A histidine on one helix of SpaK, the surface presentation of antigens protein from Shigella sonnei, stands out at this site: a polar ring beside a largely hydrophobic patch. The binder is a 126-residue nanobody. All structures and binding outcomes here are computed, not measured.

Target: MSNINLVQLVRDSLFTIGCPPSIITDLDSHSAITISLDSMPAINIALVNEQVMLWANFDAPSDVKLQSSAYNILNLMLMNFSYSINELVELHRSDEYLQLRVVIKDDYVHDGIVFAEILHEFYQRMEILNEVL

Starting binder: QVQLVESGGGLVQAGGSLRLSCAASGRTSSIYATGWYRQAPGKQRELVAAIAIFGFTMYGDFVKGRFTISRGNAKNTVYLQMNSLSVEDTAVYYCAARVNLEGRLDFYNPDSYDYWGQGTQVTVSS

Predicted structure:
């Protein structure tokens, strides 16, 4: 089983995209790597059970808003995400958040160029969700 | 294939403002960065401004806070707001897009961009 240097993977990916590493915000030693964004929730990246996970926490919509956006949200969630272990992006709901989440196949976490493509696609899914909430 | 079309150029008095637009069509979901370059006669193309995914922006040194790059709500259009224009800003302004992540991105190097528009003329009169 390969060791993953997550910090270096993310730095390499941002370098490939042309983003400075200063947009990364590290938390405590057991915390996620955070990519700060304008006008949208941050992208969080961590090793969970030795797998790379990405997630973003959107403010939980009201039930009325969720109902009115349900068709558009369903279409978003039905889009294939080939880099994830289950080929989908997941949606998790709590009292505070509607969380967009994906666990990345191990095949794709060793190359900064490939991981940059993954970050880009996750960001595009966030943009869609942001528009419909 | 990506196609880029610039608009918004023209003649403006010194101290004035212009807003340039770059409209992208085709496989626009593959664009990782969009840049504005300019070229005056007898000079090399030089970076004016660039915007990458995640919203990171970069400006050429000569901009000195006068210009702002931004994305439109539709995400297929990138704007360059140019304020406090001077005669030295007279040039053809080109929009460029990076699609291929192979090779290093250097915002200041035109070779980092895969597709280019035809350009729009900006002329600043004294």
């Amino acid at each position: 089983m390969s060791n993953i240097n997550l910090v270096q993977l993310v730095r390499d990916s941002l370098f490939t995209i042309g983003c400075p590493p200063s947009i990364i915000t590290d938390l405590d030693s057991h915390s996620a790597i955070t990519i700060s964004l304008d006008s949208m929730p941050a992208i969080n990246i961590a090793l969970v059970n030795e797998q790379v996970m990405l997630w973003a926490n959107f403010d939980a919509p009201s039930d009325v808003k969720l109902q009115s956006s349900a068709y558009n949200i369903l279409n978003l969630m039905l889009m294939n995400f080939s880099y994830s272990i289950n080929e989908l992006v997941e949606l998790h709901r709590s009292d505070e958040y509607l969380q967009l989440r994906v666990v990345i196949k191990d095949d794709y976490v060793h190359d900064g160029i490939v991981f940059a493509e993954i970050l880009h696609e996750f960001y595009q899914r966030m943009e869609i969700l942001n528009e419909v909430l | 294939q990506v196609q880029l079309v610039e608009s918004g150029g023209g003649l403006v008095q010194a101290g004035g403002s212009l807003r340039l637009s770059c409209a992208a069509s085709g496989r626009t979901s593959s664009i990782y960065a969009t840049g504005w370059y300019r070229q005056a006669p007898g000079k090399q193309r030089e970076l004016v401004a660039a915007i990458a995914i995640f919203g990171f922006t970069m400006y050429g040194d000569f901009v000195k806070g006068r210009f702002t790059i931004s994305r439109g709500n539709a995400k297929n259009t990138v704007y360059l707001q140019m304020n406090s224009l001077s005669v030295e800003d007279t040039a053809v302004y080109y929009c460029a897009a990076r699609v291929n992540l192979e090779g290093r991105l250097d915002f200041y190097n035109p070779d980092s961009y895969d597709y280019w528009g035809q350009g729009t003329q900006v002329t600043v009169s004294s």

Numbering is sequential along each chain and follows no antibody scheme. The histidine, target His120, meets binder Tyr32 and Ile53. Binder Phe54 occupies the hydrophobic patch, Phe56 covers target Cys19 and Pro20, and CDR3 runs along target Phe15 to Gly18. Each trial modifies the template, meaning the best design so far.

## Trial 1

Tyr32Phe + Phe56Arg ranks worse, and the starting design remains the template. No reliable pose emerges, so the new contacts are unknown. The CDR1 swap removes a hydroxyl near target His120, while the CDR2 swap puts a charge where a ring covered target Cys19 and Pro20. That charge may suit the nonpolar surface poorly, but the effects are not separated.

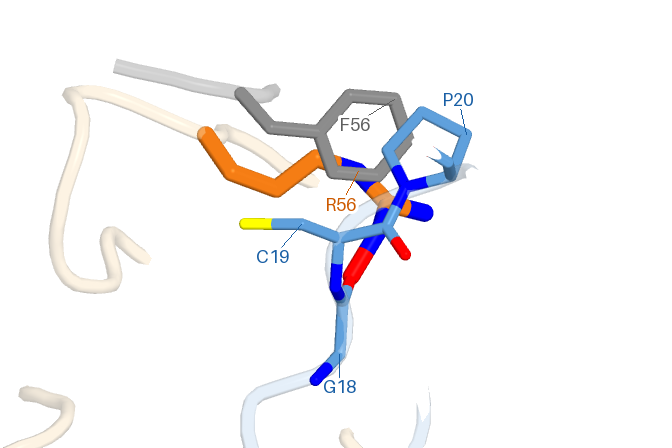
Phe56Arg beside target Gly18, Cys19 and Pro20, with the old side chain gray, the new one orange and target residues blue. Each close-up shows one of several predicted models, with close polar atoms joined by dashes; the text follows the consensus of the predictions, so the two can differ.

## Trial 2

Ser29Asp, in CDR1, ranks about the same and is not kept. Both residues hydrogen-bond to target Gln124 through their backbone, which probably explains why the side chain matters little.

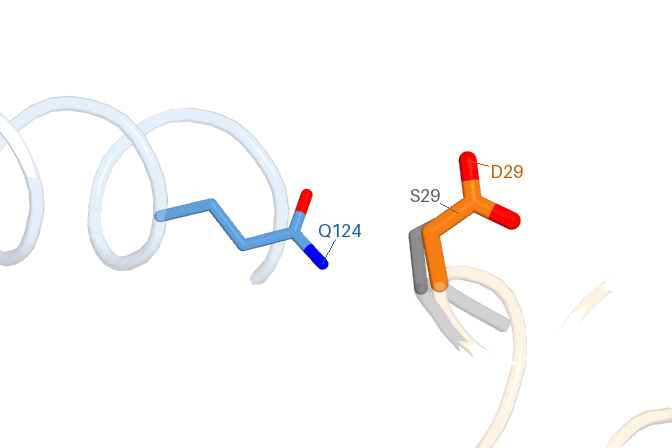
Ser29Asp with target Gln124.

## Trial 3

With Ile31His + Tyr32Arg, the design is far less likely to bind, by the model. In the template, which stays, Ile31 only grazes target His120 while Tyr32 rests against it. The variant cannot be placed with confidence. A long, charged arginine may be awkward here, though either swap could be responsible.

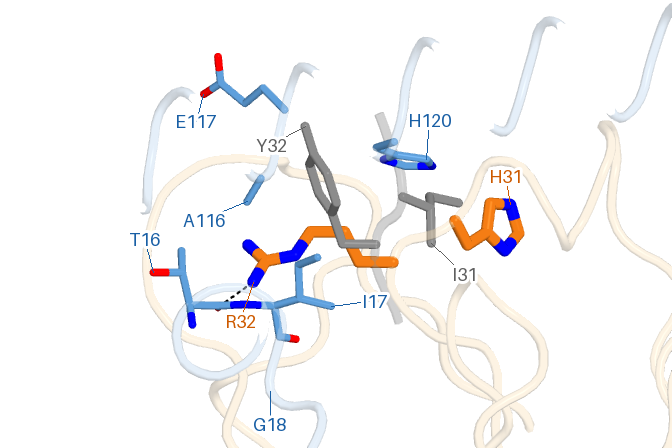
Ile31His + Tyr32Arg near target Ile17, Glu117 and His120.

## Trial 4

Ile31Leu + Tyr32His leaves the rank essentially unchanged, so the template holds. Binder Leu31 is as peripheral as the isoleucine was. His32 still leans on target His120 and adds hydrogen bonds to it and to Glu117. These bring no net gain, perhaps because they only replace bonds to water.

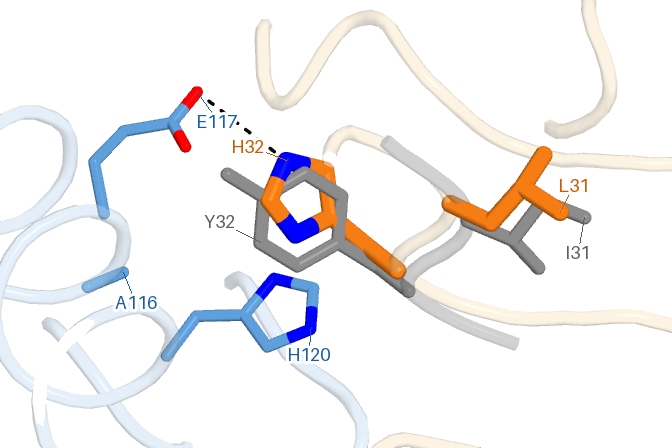
Ile31Leu + Tyr32His with target Ala116, Glu117 and His120.

## Trial 5

Tyr32Thr + Phe56Gly ranks worse and is dropped. Thr32 maintains contact with target His120, but Gly56, lacking a side chain, hardly reaches target Cys19 and Pro20. CDR3 also loses contacts with target Phe15, Thr16 and Gly18. Uncovering the target loop is the likelier cause.

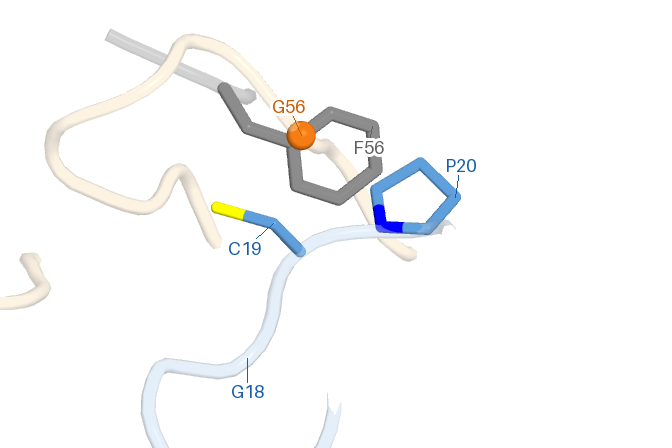
Phe56Gly at target Gly18, Cys19 and Pro20.

## Trial 6

The CDR3 pair Leu105Phe + Phe107Tyr ranks better and becomes the template. Tyr107 stays against target Gly18 and now hydrogen-bonds to its backbone, which a phenylalanine side chain cannot do. Phe105 only brushes target Ile17, whereas leucine lay against Ile17 and Gly18. Elsewhere, binder Arg98 gains a bond to the backbone of target Ile17, and binder Lys75 loses its salt bridge to target Glu127. The new backbone bonds plausibly help, but neither swap can be credited alone.

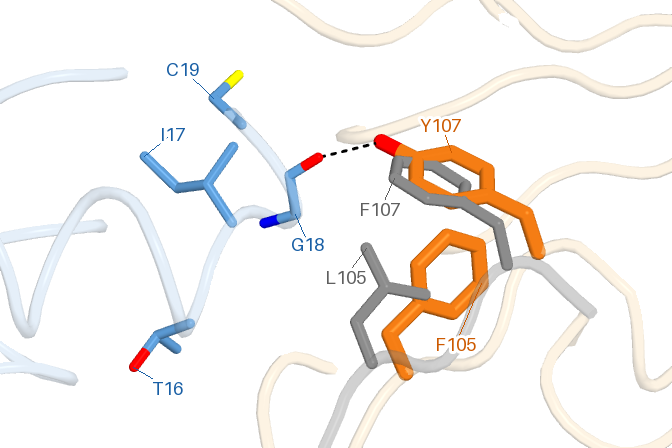
Leu105Phe + Phe107Tyr along target Thr16 to Cys19.

## Trial 7

Ile53Met + Phe56Tyr, both in CDR2, is about as likely to bind as the template, by the model, and is not carried forward. Met53 retains target Ile17 and His120 but gives up Tyr123. Tyr56 covers target Cys19 and Pro20 as before. Similar nonpolar surfaces seem to do similar work.

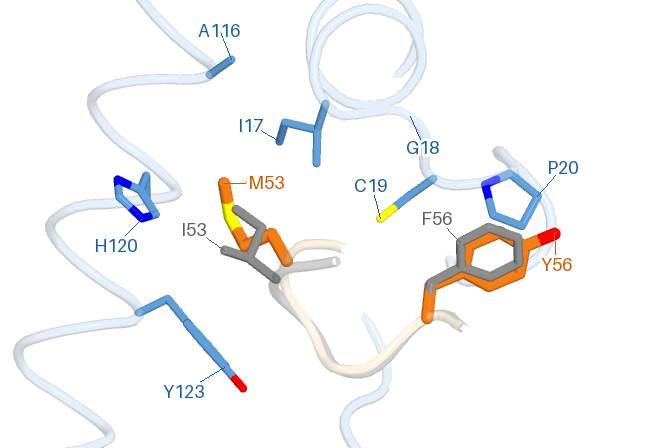
Ile53Met + Phe56Tyr with target Ile17, Cys19, Pro20, His120 and Tyr123.

## Trial 8

Phe56Tyr alone ranks level with the template, which stays. Either ring lies on target Cys19 and Pro20, and the added hydroxyl appears to find no partner.

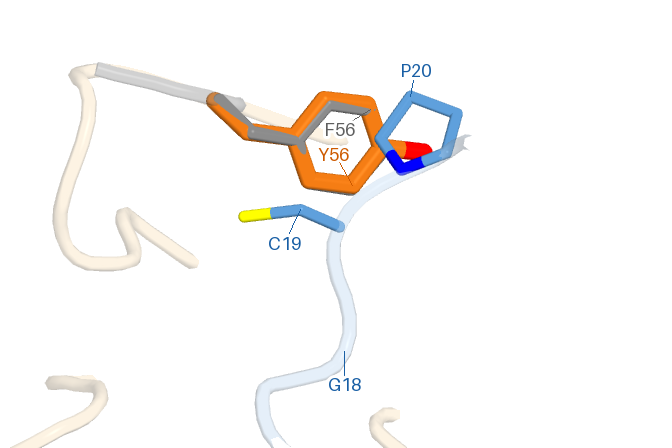
Phe56Tyr beside target Gly18, Cys19 and Pro20.

## Trial 9

Ile53Leu + Phe56Thr ranks far worse and is discarded. Leu53 keeps target Ile17 and His120 and loses Tyr123, as methionine did without apparent cost. The small, polar Thr56 scarcely meets target Pro20, and binder Phe54 loses target Leu14 and Leu119. Suspicion falls mainly on position 56, although the leucine may contribute.

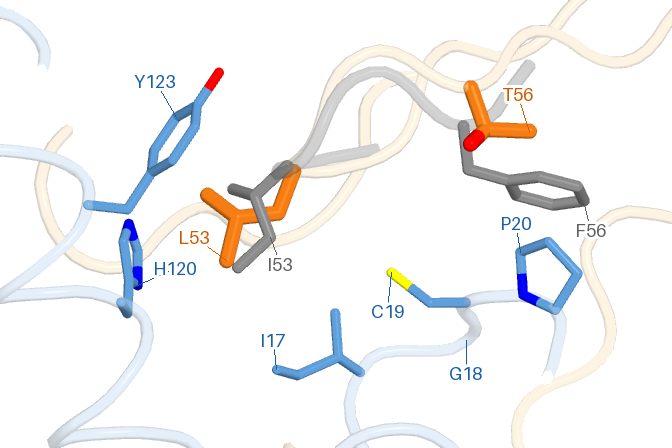
Ile53Leu + Phe56Thr with target Ile17, Cys19, Pro20, His120 and Tyr123.

## Trial 10

Ser30Gly makes no real difference to the rank, and the template keeps its serine. Either residue merely skims target His120, so this CDR1 side chain seems to contribute little.

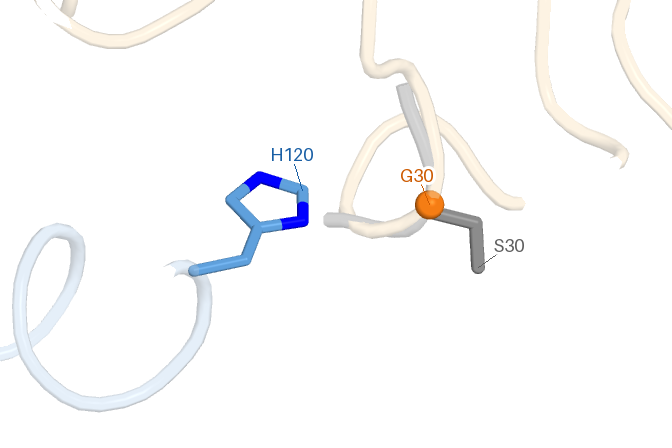
Ser30Gly near target His120.

## Trial 11

Tyr32Gln + Phe54Met makes binding far less likely, by the model, and the template stands. Gln32 reproduces the tyrosine's contact and hydrogen bond with target His120. Met54 holds target Cys19, Leu37, Leu119 and Tyr123 but no longer reaches Leu14, Ile17, Ile23 or Ile43. A thin, flexible chain probably fills this patch less well than a broad ring, though the swap is not tested alone.

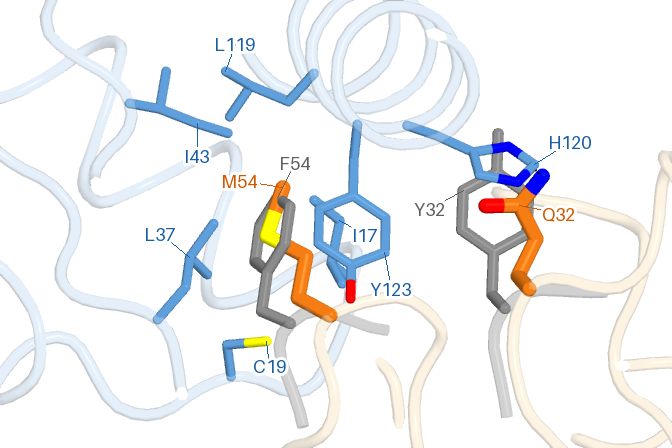
Tyr32Gln + Phe54Met among target Ile17, Leu37, Ile43, His120 and Tyr123.

## Trial 12

Tyr32Thr alone ranks better and joins the template. Threonine remains against target His120 without the tyrosine's hydrogen bond. Binder Leu101 gains target Ala116 and Glu117, while binder Phe54 trades target Leu119 for Ile35. The smaller residue may let neighbouring loops settle more comfortably. This also points to Gly56 as the liability in trial 5, although the template was different then.

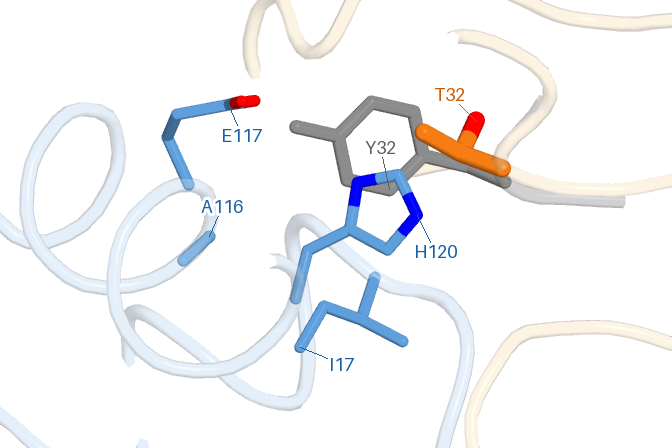
Tyr32Thr with target Ile17, Ala116, Glu117 and His120.

## Trial 13

After Ser29Glu + Ile53Ser, the rank is about the same, and neither swap is retained. Glu29 preserves the backbone bond to target Gln124. Ser53 loses target Ile17 but adds a hydrogen bond to His120, which may offset the missing nonpolar contact.

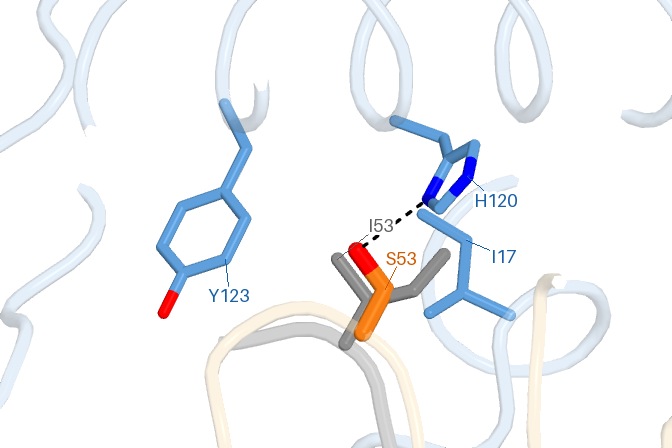
Ile53Ser beside target Ile17, His120 and Tyr123.

## Trial 14

Arg98His, in CDR3, ranks far worse, so arginine stays. In the template it hydrogen-bonds to the backbone of target Thr16 and Ile17; the variant has no dependable pose. Histidine is shorter and mostly uncharged, and probably cannot supply those bonds at the end of the target helix.

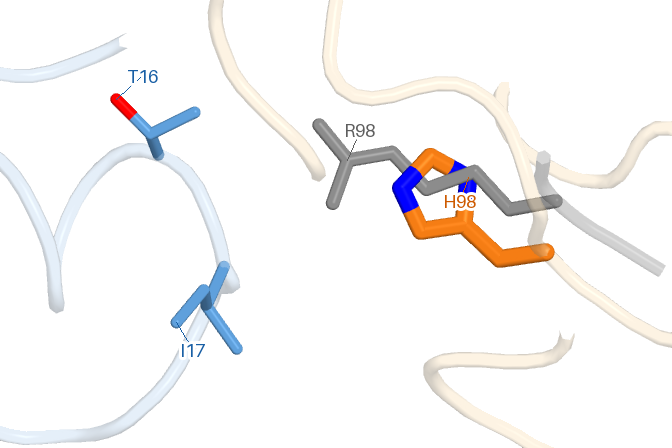
Arg98His with target Thr16 and Ile17.

## Trial 15

Phe56Ile + Glu102Thr is slightly more likely to bind, by the model, and becomes the template. Ile56 still covers target Cys19 and Pro20, so that contact needs no aromatic ring. In CDR3, Glu102 grazed target Thr16 and Ile113, and Thr102 grazes only Ile113. The contacts do not explain the small gain.

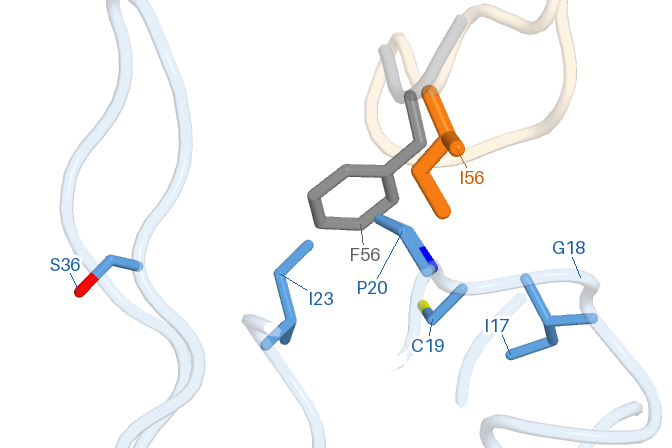
Phe56Ile near target Cys19, Pro20, Ile23 and Ser36.

## Trial 16

Thr34Met + Phe105Ile ranks far worse, leaving the template unchanged. In this template, Phe105 rests on target Ile17 and Gly18 and makes a backbone-to-backbone hydrogen bond with Phe15. Ile105 has only glancing contact with target Thr16 and Ile17, and binder Arg98 loses its bond to Thr16. Isoleucine, branched closer to the backbone than leucine or phenylalanine, may distort CDR3. Binder position 34 has no steady target contact either way, but methionine could disturb the nanobody internally.

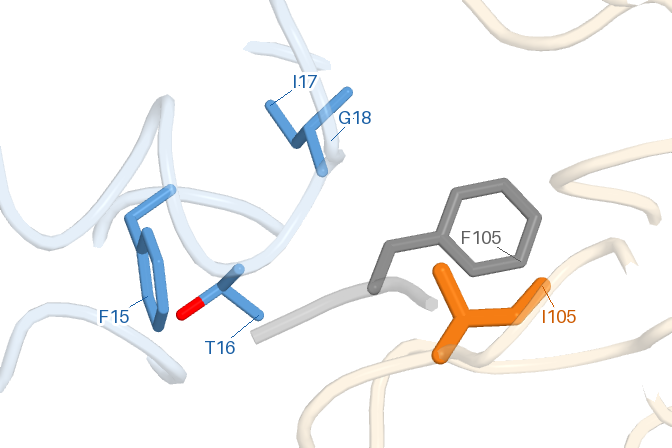
Phe105Ile along target Phe15 to Gly18.

## The resulting design

The best design is the template from trial 15, carrying Tyr32Thr + Phe56Ile + Glu102Thr + Leu105Phe + Phe107Tyr. It ranks far better than the start, and its interface is predicted with confidence.

Final binder: QVQLVESGGGLVQAGGSLRLSCAASGRTSSITATGWYRQAPGKQRELVAAIAIFGITMYGDFVKGRFTISRGNAKNTVYLQMNSLSVEDTAVYYCAARVNLTGRFDYYNPDSYDYWGQGTQVTVSS

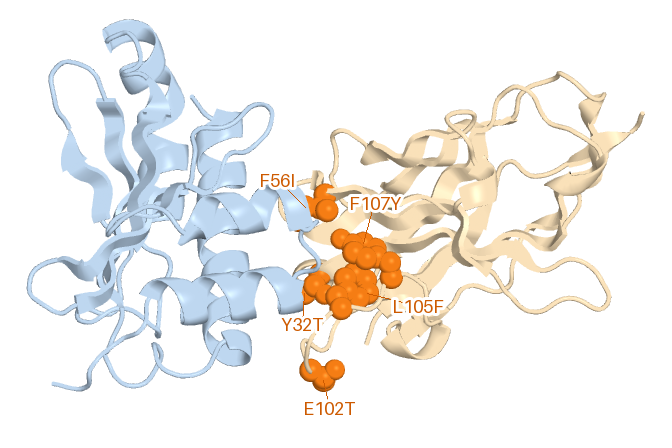
The final complex, with the target pale blue, the binder pale orange and side chains that differ from the start as orange spheres.

## What this target wants

The predictions favor a hydrophobic centre in CDR2. Binder Phe54 spreads over target Ile17, Cys19, Ile35, Leu37, Ile43 and Tyr123, while a sizeable, largely nonpolar residue at 56 (Ile, Phe or Tyr) covers target Cys19 and Pro20.

In CDR3, they favor hydrogen bonds to the target's backbone: Arg98 to Thr16, Tyr107 to Gly18, and the main chain of Phe105 to Phe15. Against target His120, a compact threonine at binder position 32 is preferred to tyrosine, and a hydrogen bond there is optional. Binder positions 29 and 30 tolerate the swaps tried, and 53 accepts Met or Ser.

The clearest swap to avoid is Arg98His. Designs with Gly, Thr or Arg at 56, Met at 54, His31 with Arg32, or Met34 with Ile105 also rank lower, though each of those warnings rests on paired swaps.